A nanobody against a Kazal-like domain

An arginine on a strand of this Kazal-like domain-containing protein offers a binder a positive charge, hydrogen-bond donors and a long aliphatic stem to lean against. The binder here is a nanobody, and both chains are numbered sequentially. All structures and outcomes come from computational prediction, and none has been confirmed by experiment.

Target: MSRAPVAEGGMCGGIAGFQCGEGLSCVMPAGACKTVADASGICRKRPQACTMDYRPVCGCDGKTYGNACSAAGQGVSVAHEGECKAS

Starting nanobody: QVQLQESGGGSVQAGGSLRLSCVASGSISGILLRDWYRQAPGKQRELVAGIDRGGITNYGDFVKGRFTISRDNAKNTVYLQMDSLKPEDTAVYYCAATTPKNGVLIDIYWGHGTQVTVSS

Here is the predicted structure of the unmutated complex.
């Protein structure tokens, strides 16, 4: 049975795999992809534009983003603040 | 700032029940998600249960059917009813609260944790 997409501010992820509605992404707590099993997140609006400030974050996909907004624009949750370490 | 306080932990024999409570205080109007997590020594912290503002619940895979999360908004308290406890449920149980942060980010706040020990 399919579940209706989750609205902004609603719970997403976890084992049940709740998926966010169109234009939203499932934002996880920072570091959850590295330290927490089966974490839940919150559906937040995906940003359409980001500032150019450099406050890098390491995405859960292993890529460095120039700031958290840029990672969110790609639908990528943050593993930690700062650049990713060379693997 | 959000402060969280767990209570209700303790020791129980296998098959027994415990009810955990978590009271939130401080800047609580922005809380979007209340969770319970647990962590046994040497293991990764893992989701036990969560409840969002709309009352939608989620549970970790190991929990289905045994634990129930509920909420009393008047007391700013969430509960975790734990039934049919097993020794492998032994862990420190933490409550957490998730709030929105500027832009598209979120903050998570953690309680101090409460020990649950299940003996055979």
């Amino acid at each position: 049975m399919s579940r209706a997409p989750v609205a902004e501010g609603g719970m997403c992820g976890g084992i049940a795999g709740f998926q966010c509605g169109e234009g939203l992404s499932c934002v996880m707590p920072a570091g959850a992809c590295k330290t927490v099993a089966d974490a839940s997140g919150i559906c937040r609006k995906r940003p359409q534009a980001c500032t150019m400030d450099y406050r890098p974050v390491c995405g859960c996909d292993g890529k460095t983003y120039g700031n958290a907004c840029s990672a969110a624009g790609q639908g990528v949750s943050v593993a930690h603040e700062g650049e990713c370490k060379a693997s | 700032q959000v402060q969280l306080q767990e209570s209700g932990g303790g020791s129980v024999q296998a098959g027994g029940s415990l009810r955990l409570s978590c009271v939130a205080s401080g800047s609580i109007s922005g809380i979007l998600l209340r969770d319970w997590y647990r962590q046994a020594p040497g293991k990764q912290r893992e989701l036990v249960a969560g409840i969002d503002r709309g009352g939608i619940t989620n549970y970790g895979d190991f929990v289905k059917g045994r634990f129930t999360i509920s909420r009393d908004n008047a007391k700013n308290t969430v509960y975790l009813q734990m039934d049919s406890l097993k020794p492998e449920d032994t862990a420190v149980y933490y409550c957490a609260a998730t709030t929105p942060k500027n832009g598209v980010l979120i903050d998570i706040y953690w309680g101090h944790g409460t020990q649950v020990t299940v003996s055979s």

At the start, CDR3 lies against that arginine, Arg44, while CDR1 and CDR2 cover the target's Met11, Phe18 and Ile42, and the framework meets its loop around Val36.

The first design carries N58Q+Y59G+G103Y, and its predicted affinity is much higher. In CDR2, Asn58 hydrogen-bonds to target Ser40, whereas the longer Gln58 reaches the backbone of Ile15 and Ala16 while still lying against Met11 and Phe18. Position 59 only grazes target Ile15 either way. In CDR3, Tyr103 keeps the glycine's backbone bond to Arg44 and adds contact with target Cys69. The mutations share the credit, and this becomes the running best.

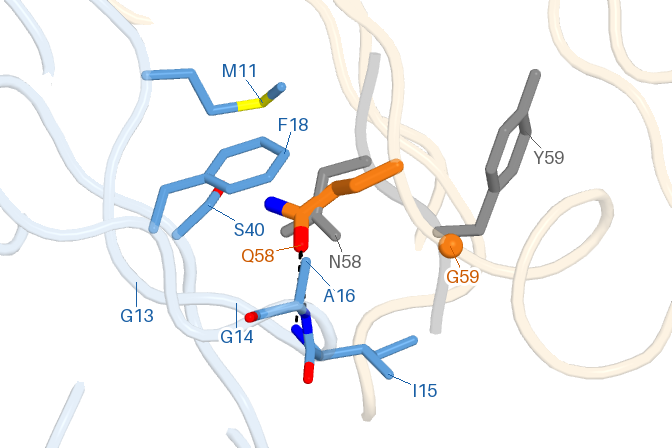
N58Q and Y59G near target Met11, Ile15, Ala16 and Phe18, with old side chains gray, new ones orange and target residues blue. Each close-up shows one of several predicted models, with close polar atoms joined by dashes; a bond that most other predictions lack is treated as absent in the text.

With G50M+Y103D+V104I, the nanobody is predicted to bind far more weakly. Beforehand, Gly50 skims target Met11, Tyr103 meets Arg44 and Cys69, and Val104 rests on a nonpolar target patch of Pro47, Ala68, Cys69 and Ala72. The mutant cannot be placed reliably on the target, so contacts cannot explain the loss.

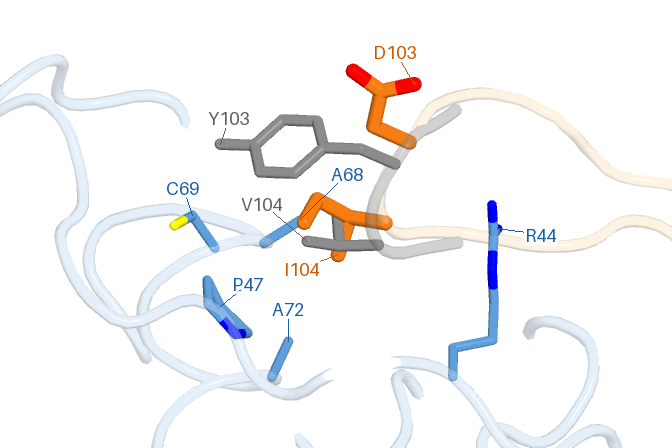
V104I and Y103D beside target Arg44, Pro47 and Cys69.

V104F alone raises predicted affinity and joins the running best. Phenylalanine covers the same patch as valine and also reaches Arg44, suggesting that the ring fills this surface better. Elsewhere, the binder's Lys101 comes against target Glu81, although its Asp35 and Tyr37 lose their hydrogen bonds to target Ser40.

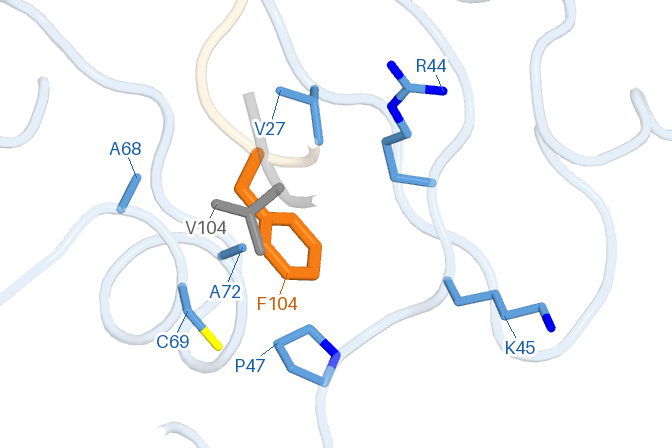
V104F among target Arg44, Pro47, Ala68, Cys69 and Ala72.

I108L leaves predicted affinity about the same and is not kept. Either isomer at this CDR3 position rests on target Pro29, which seems indifferent to where the side chain branches.

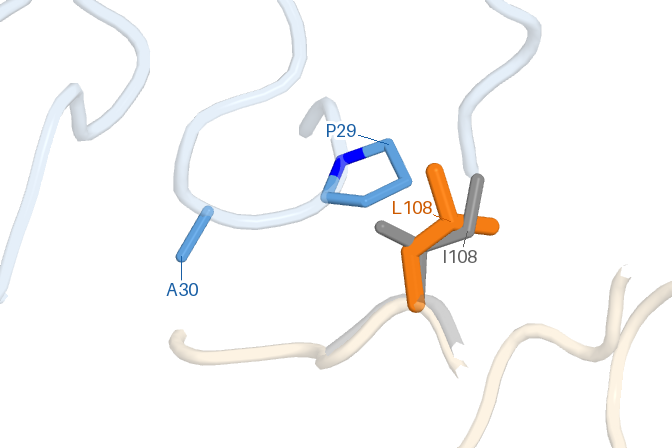
I108L beside target Pro29 and Ala30.

For G59Y+Y103E+F104M, predicted affinity is much lower. In the running best, Tyr103 now lies against target Glu8 and Arg44 and hydrogen-bonds to both, as well as to the Lys45 backbone. Glu103 gives this up and sits near target Asp53, where repulsion is likely. Met104 holds the nonpolar patch but misses Arg44, and the restored Tyr59 finds no lasting contact.

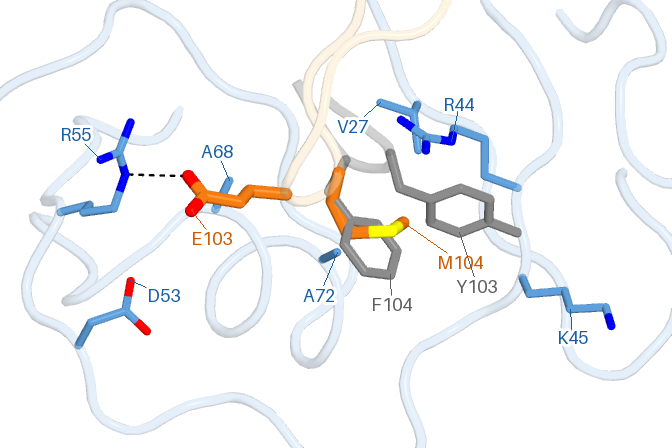
F104M and Y103E with target Arg44, Lys45, Asp53 and Ala68.

The design L33G+F104L+I108M is predicted to bind much more weakly. In CDR1, Leu33 spans target Met11, Ser40, Gly41 and Ile42, contacts that glycine cannot supply. Leu104 stays on the patch without reaching Arg44, while Met108 still meets target Pro29. The losses at 33 and 104 are both plausible causes.

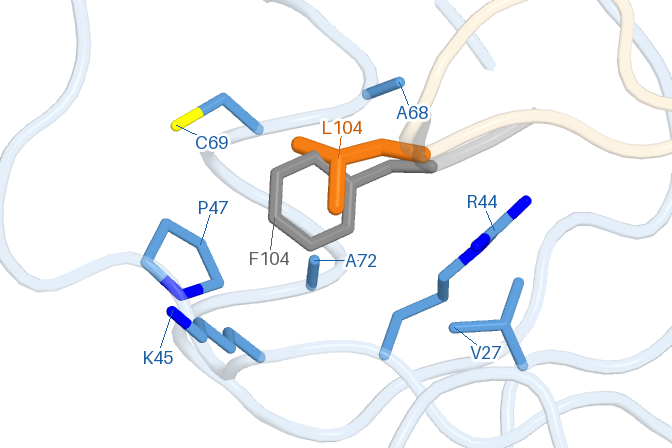
F104L with target Arg44, Pro47, Ala68 and Ala72.

I56V makes little difference to predicted affinity, and the running best stands. Though one carbon smaller, valine preserves this CDR2 residue's contact with target Phe18.

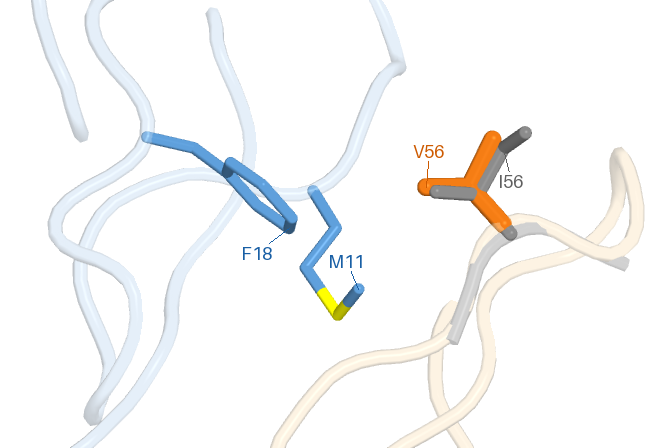
I56V next to target Met11 and Phe18.

Y103P lowers predicted affinity. Proline retains the backbone bond to Arg44 but loses the ring's packing and the hydrogen bonds to target Glu8 and Lys45. Since the mutation stands alone, it suggests that the tyrosine side chain matters, though proline may also reshape the loop.

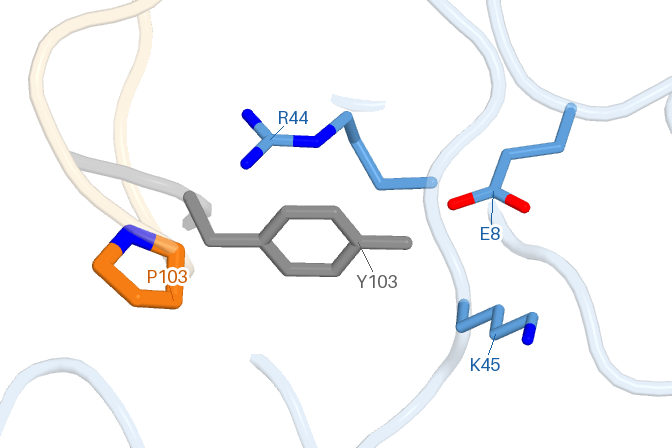
Y103P beside target Glu8, Arg44 and Lys45.

After K101S, predicted affinity is far lower. Lys101 in CDR3 lies against target Glu81 and forms a salt bridge with it, whereas the short, neutral serine merely brushes Arg44. The missing charge pair is the likeliest reason for so large an effect from one mutation.

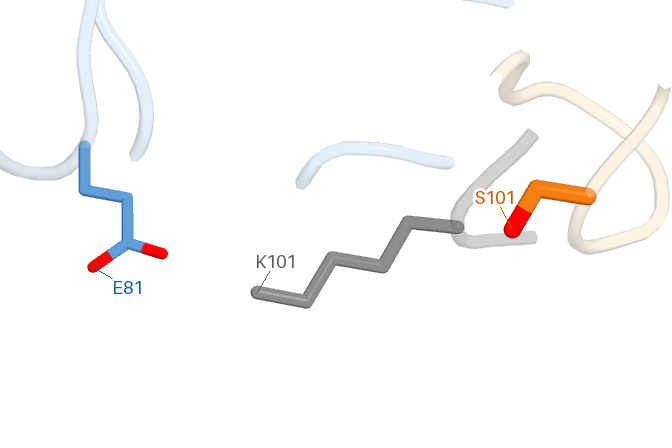
K101S with target Glu81.

L32Q+L33V+L105G gives a design expected to bind much more weakly. Gln32 still meets target Ile42, but Val33 keeps only Met11 among the leucine's partners. Gly105 trades packing against target Val78 and Glu81 for a backbone bond to Arg44, and the Lys101 salt bridge disappears too. Smaller side chains may therefore cost contacts beyond their own.

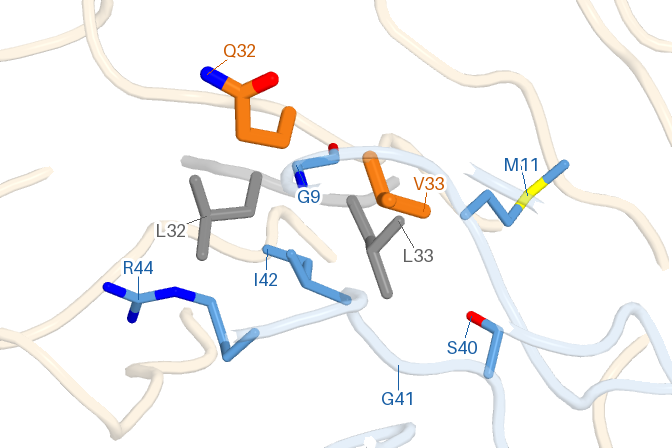
L33V and L32Q near target Met11, Ser40 and Ile42.

With G59Y+F104I+I106V, predicted affinity is much lower. Ile104 lacks the ring's contact with Arg44. Val106 touches that arginine but loses the isoleucine's contact with target Met28 and its backbone pairing with Ala30. Tyr59, like glycine, hardly meets target Ile15, so the contacts point toward CDR3 without singling out a mutation.

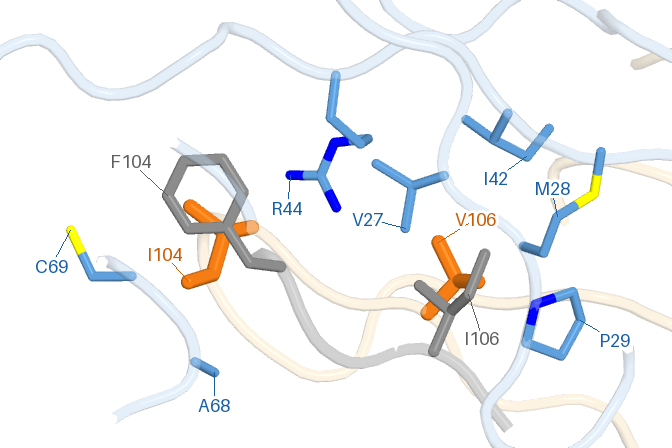
F104I and I106V with target Val27, Met28, Pro29 and Arg44.

The design L33I+N102S+F104Y is predicted to bind more tightly and becomes the running best. Tyr104 retains the phenylalanine's contacts and adds packing against target Lys45 and a hydrogen bond to its backbone. Ile33 holds target Met11 and Ile42 but releases Ser40 and Gly41, and position 102 has no stable partner before or after. The new hydroxyl is an appealing explanation, but no design tests it alone.

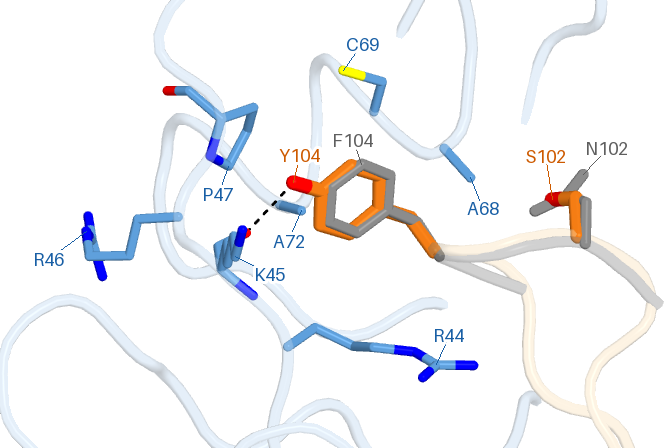
F104Y and N102S near target Arg44, Lys45, Pro47 and Cys69.

Predicted affinity is essentially unchanged by D52N, so aspartate stays. Asparagine at this CDR2 position still lies against target Met11 but drops the hydrogen bond to its backbone, which apparently contributes little.

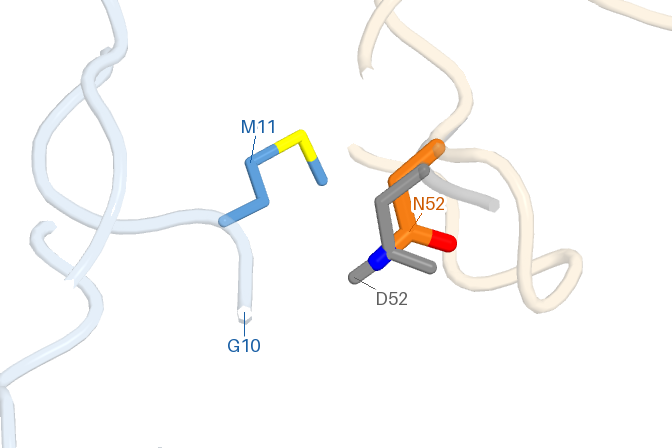
D52N beside target Gly10 and Met11.

D52L+Y103D+I108A lowers predicted affinity sharply. Leu52 exchanges that same hydrogen bond for contact with target Gly10, and Ala108 still reaches Pro29. Asp103 keeps none of the tyrosine's interactions. It is the leading suspect, since a short acid seems a poor match for a site that includes target Glu8.

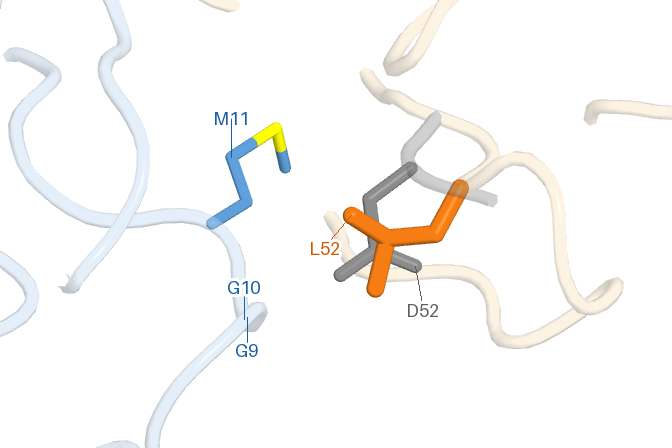
D52L with target Gly9, Gly10 and Met11.

With Y103Q, the nanobody is predicted to bind more weakly. Like proline, glutamine retains only the backbone bond to Arg44, and the neighboring Tyr104 also slips off that arginine. A flexible polar chain appears unable to stand in for the phenol ring.

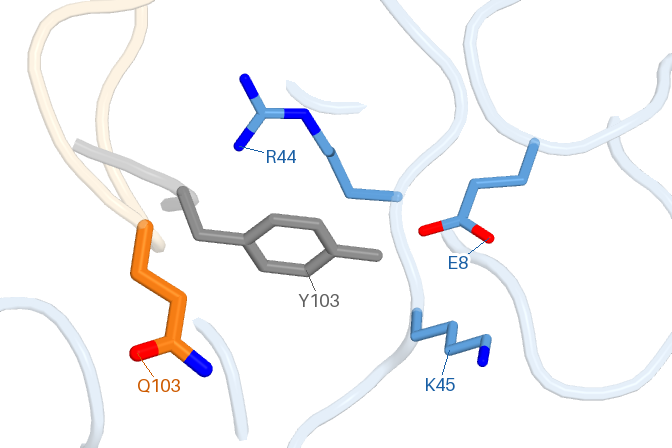
Y103Q near target Glu8, Arg44 and Lys45.

L32K has no clear effect on predicted affinity and is not carried forward. Lysine leans on target Ile42 as leucine does, presumably through its aliphatic stem.

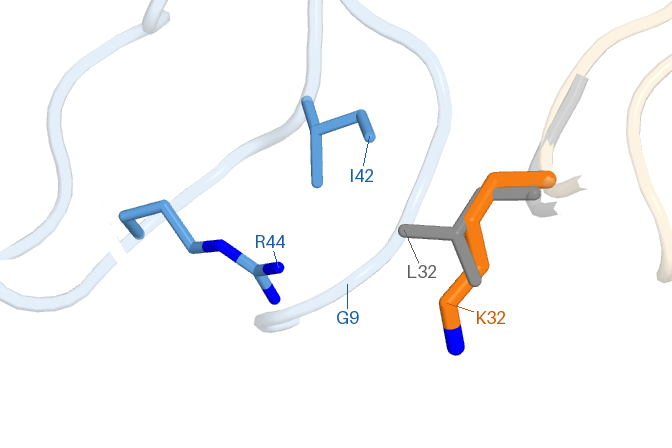
L32K beside target Gly9, Ile42 and Arg44.

For Q58N, a return to the starting residue, predicted affinity is lower. Asparagine still touches target Met11 and Phe18 and bonds to the loop backbone at Gly13 and Ala16. It loses the glutamine's packing against Gly14 and Ala16, along with the hydrogen bonds that Gln58 now makes to Ile15 and Ser40. The extra methylene seems to give the amide a better fit.

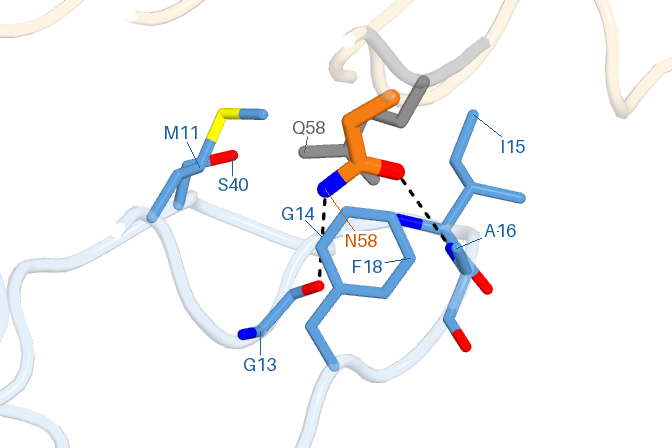
Q58N with target Gly13, Gly14, Ile15, Ala16 and Ser40.

The design I56F+Q58G+Y103N is predicted to bind far more weakly. Phe56 keeps target Phe18 and adds Arg3, but Gly58 forfeits the glutamine's hydrogen bonds, and Asn103 only skims Arg44. The result agrees with the single mutations at 58 and 103 and leaves the effect of Phe56 unknown.

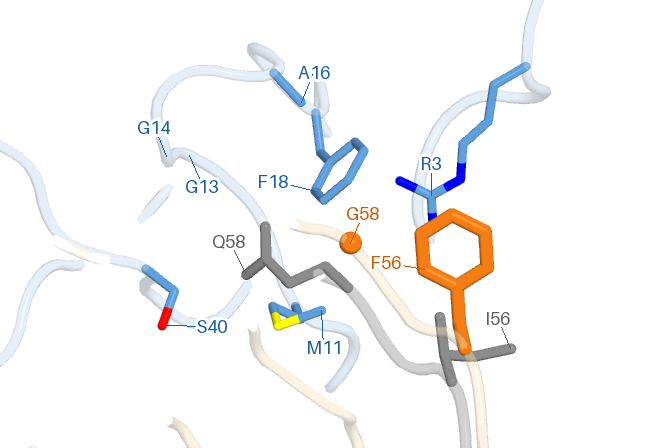
Q58G and I56F near target Arg3, Met11, Ala16 and Phe18.

The best design overall carries L33I+N58Q+Y59G+N102S+G103Y+V104Y. Its predicted affinity is much higher than that of the starting nanobody, and its interface is modelled with confidence.

Final nanobody: QVQLQESGGGSVQAGGSLRLSCVASGSISGILIRDWYRQAPGKQRELVAGIDRGGITQGGDFVKGRFTISRDNAKNTVYLQMDSLKPEDTAVYYCAATTPKSYYLIDIYWGHGTQVTVSS

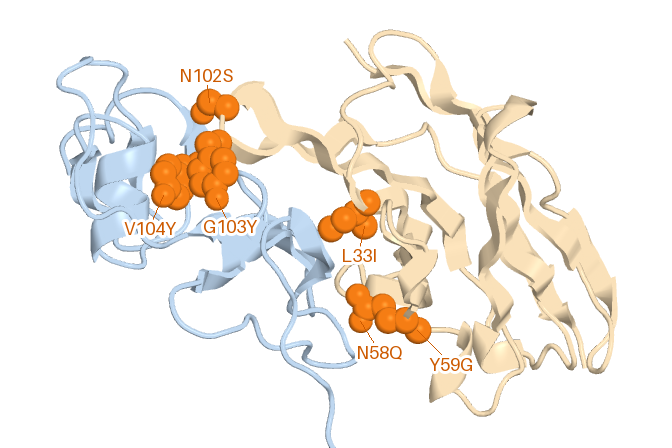
The whole final complex, with the target pale blue, the binder pale orange and side chains that differ from the start as orange spheres.

The predictions favor a CDR3 with lysine at 101 to pair with target Glu81, tyrosine at 103 to engage Glu8, Arg44 and Lys45, and an aromatic ring at 104 to span Arg44 and the nonpolar patch. In CDR2 they favor glutamine at 58, long enough to fit along the target loop from Gly14 to Ala16. Sizeable aliphatic residues at binder positions 33, 105 and 106 also look useful, although that evidence comes only from combined mutations. Positions 32, 52, 56 and 108 tolerate the single substitutions tried, each of which preserves local packing.

The predictions argue against removing the charge at 101, shortening 58 or replacing Tyr103. Acids at 103 and nonaromatic replacements at 104 occur only in combinations with much lower predicted affinity, so they too seem best avoided.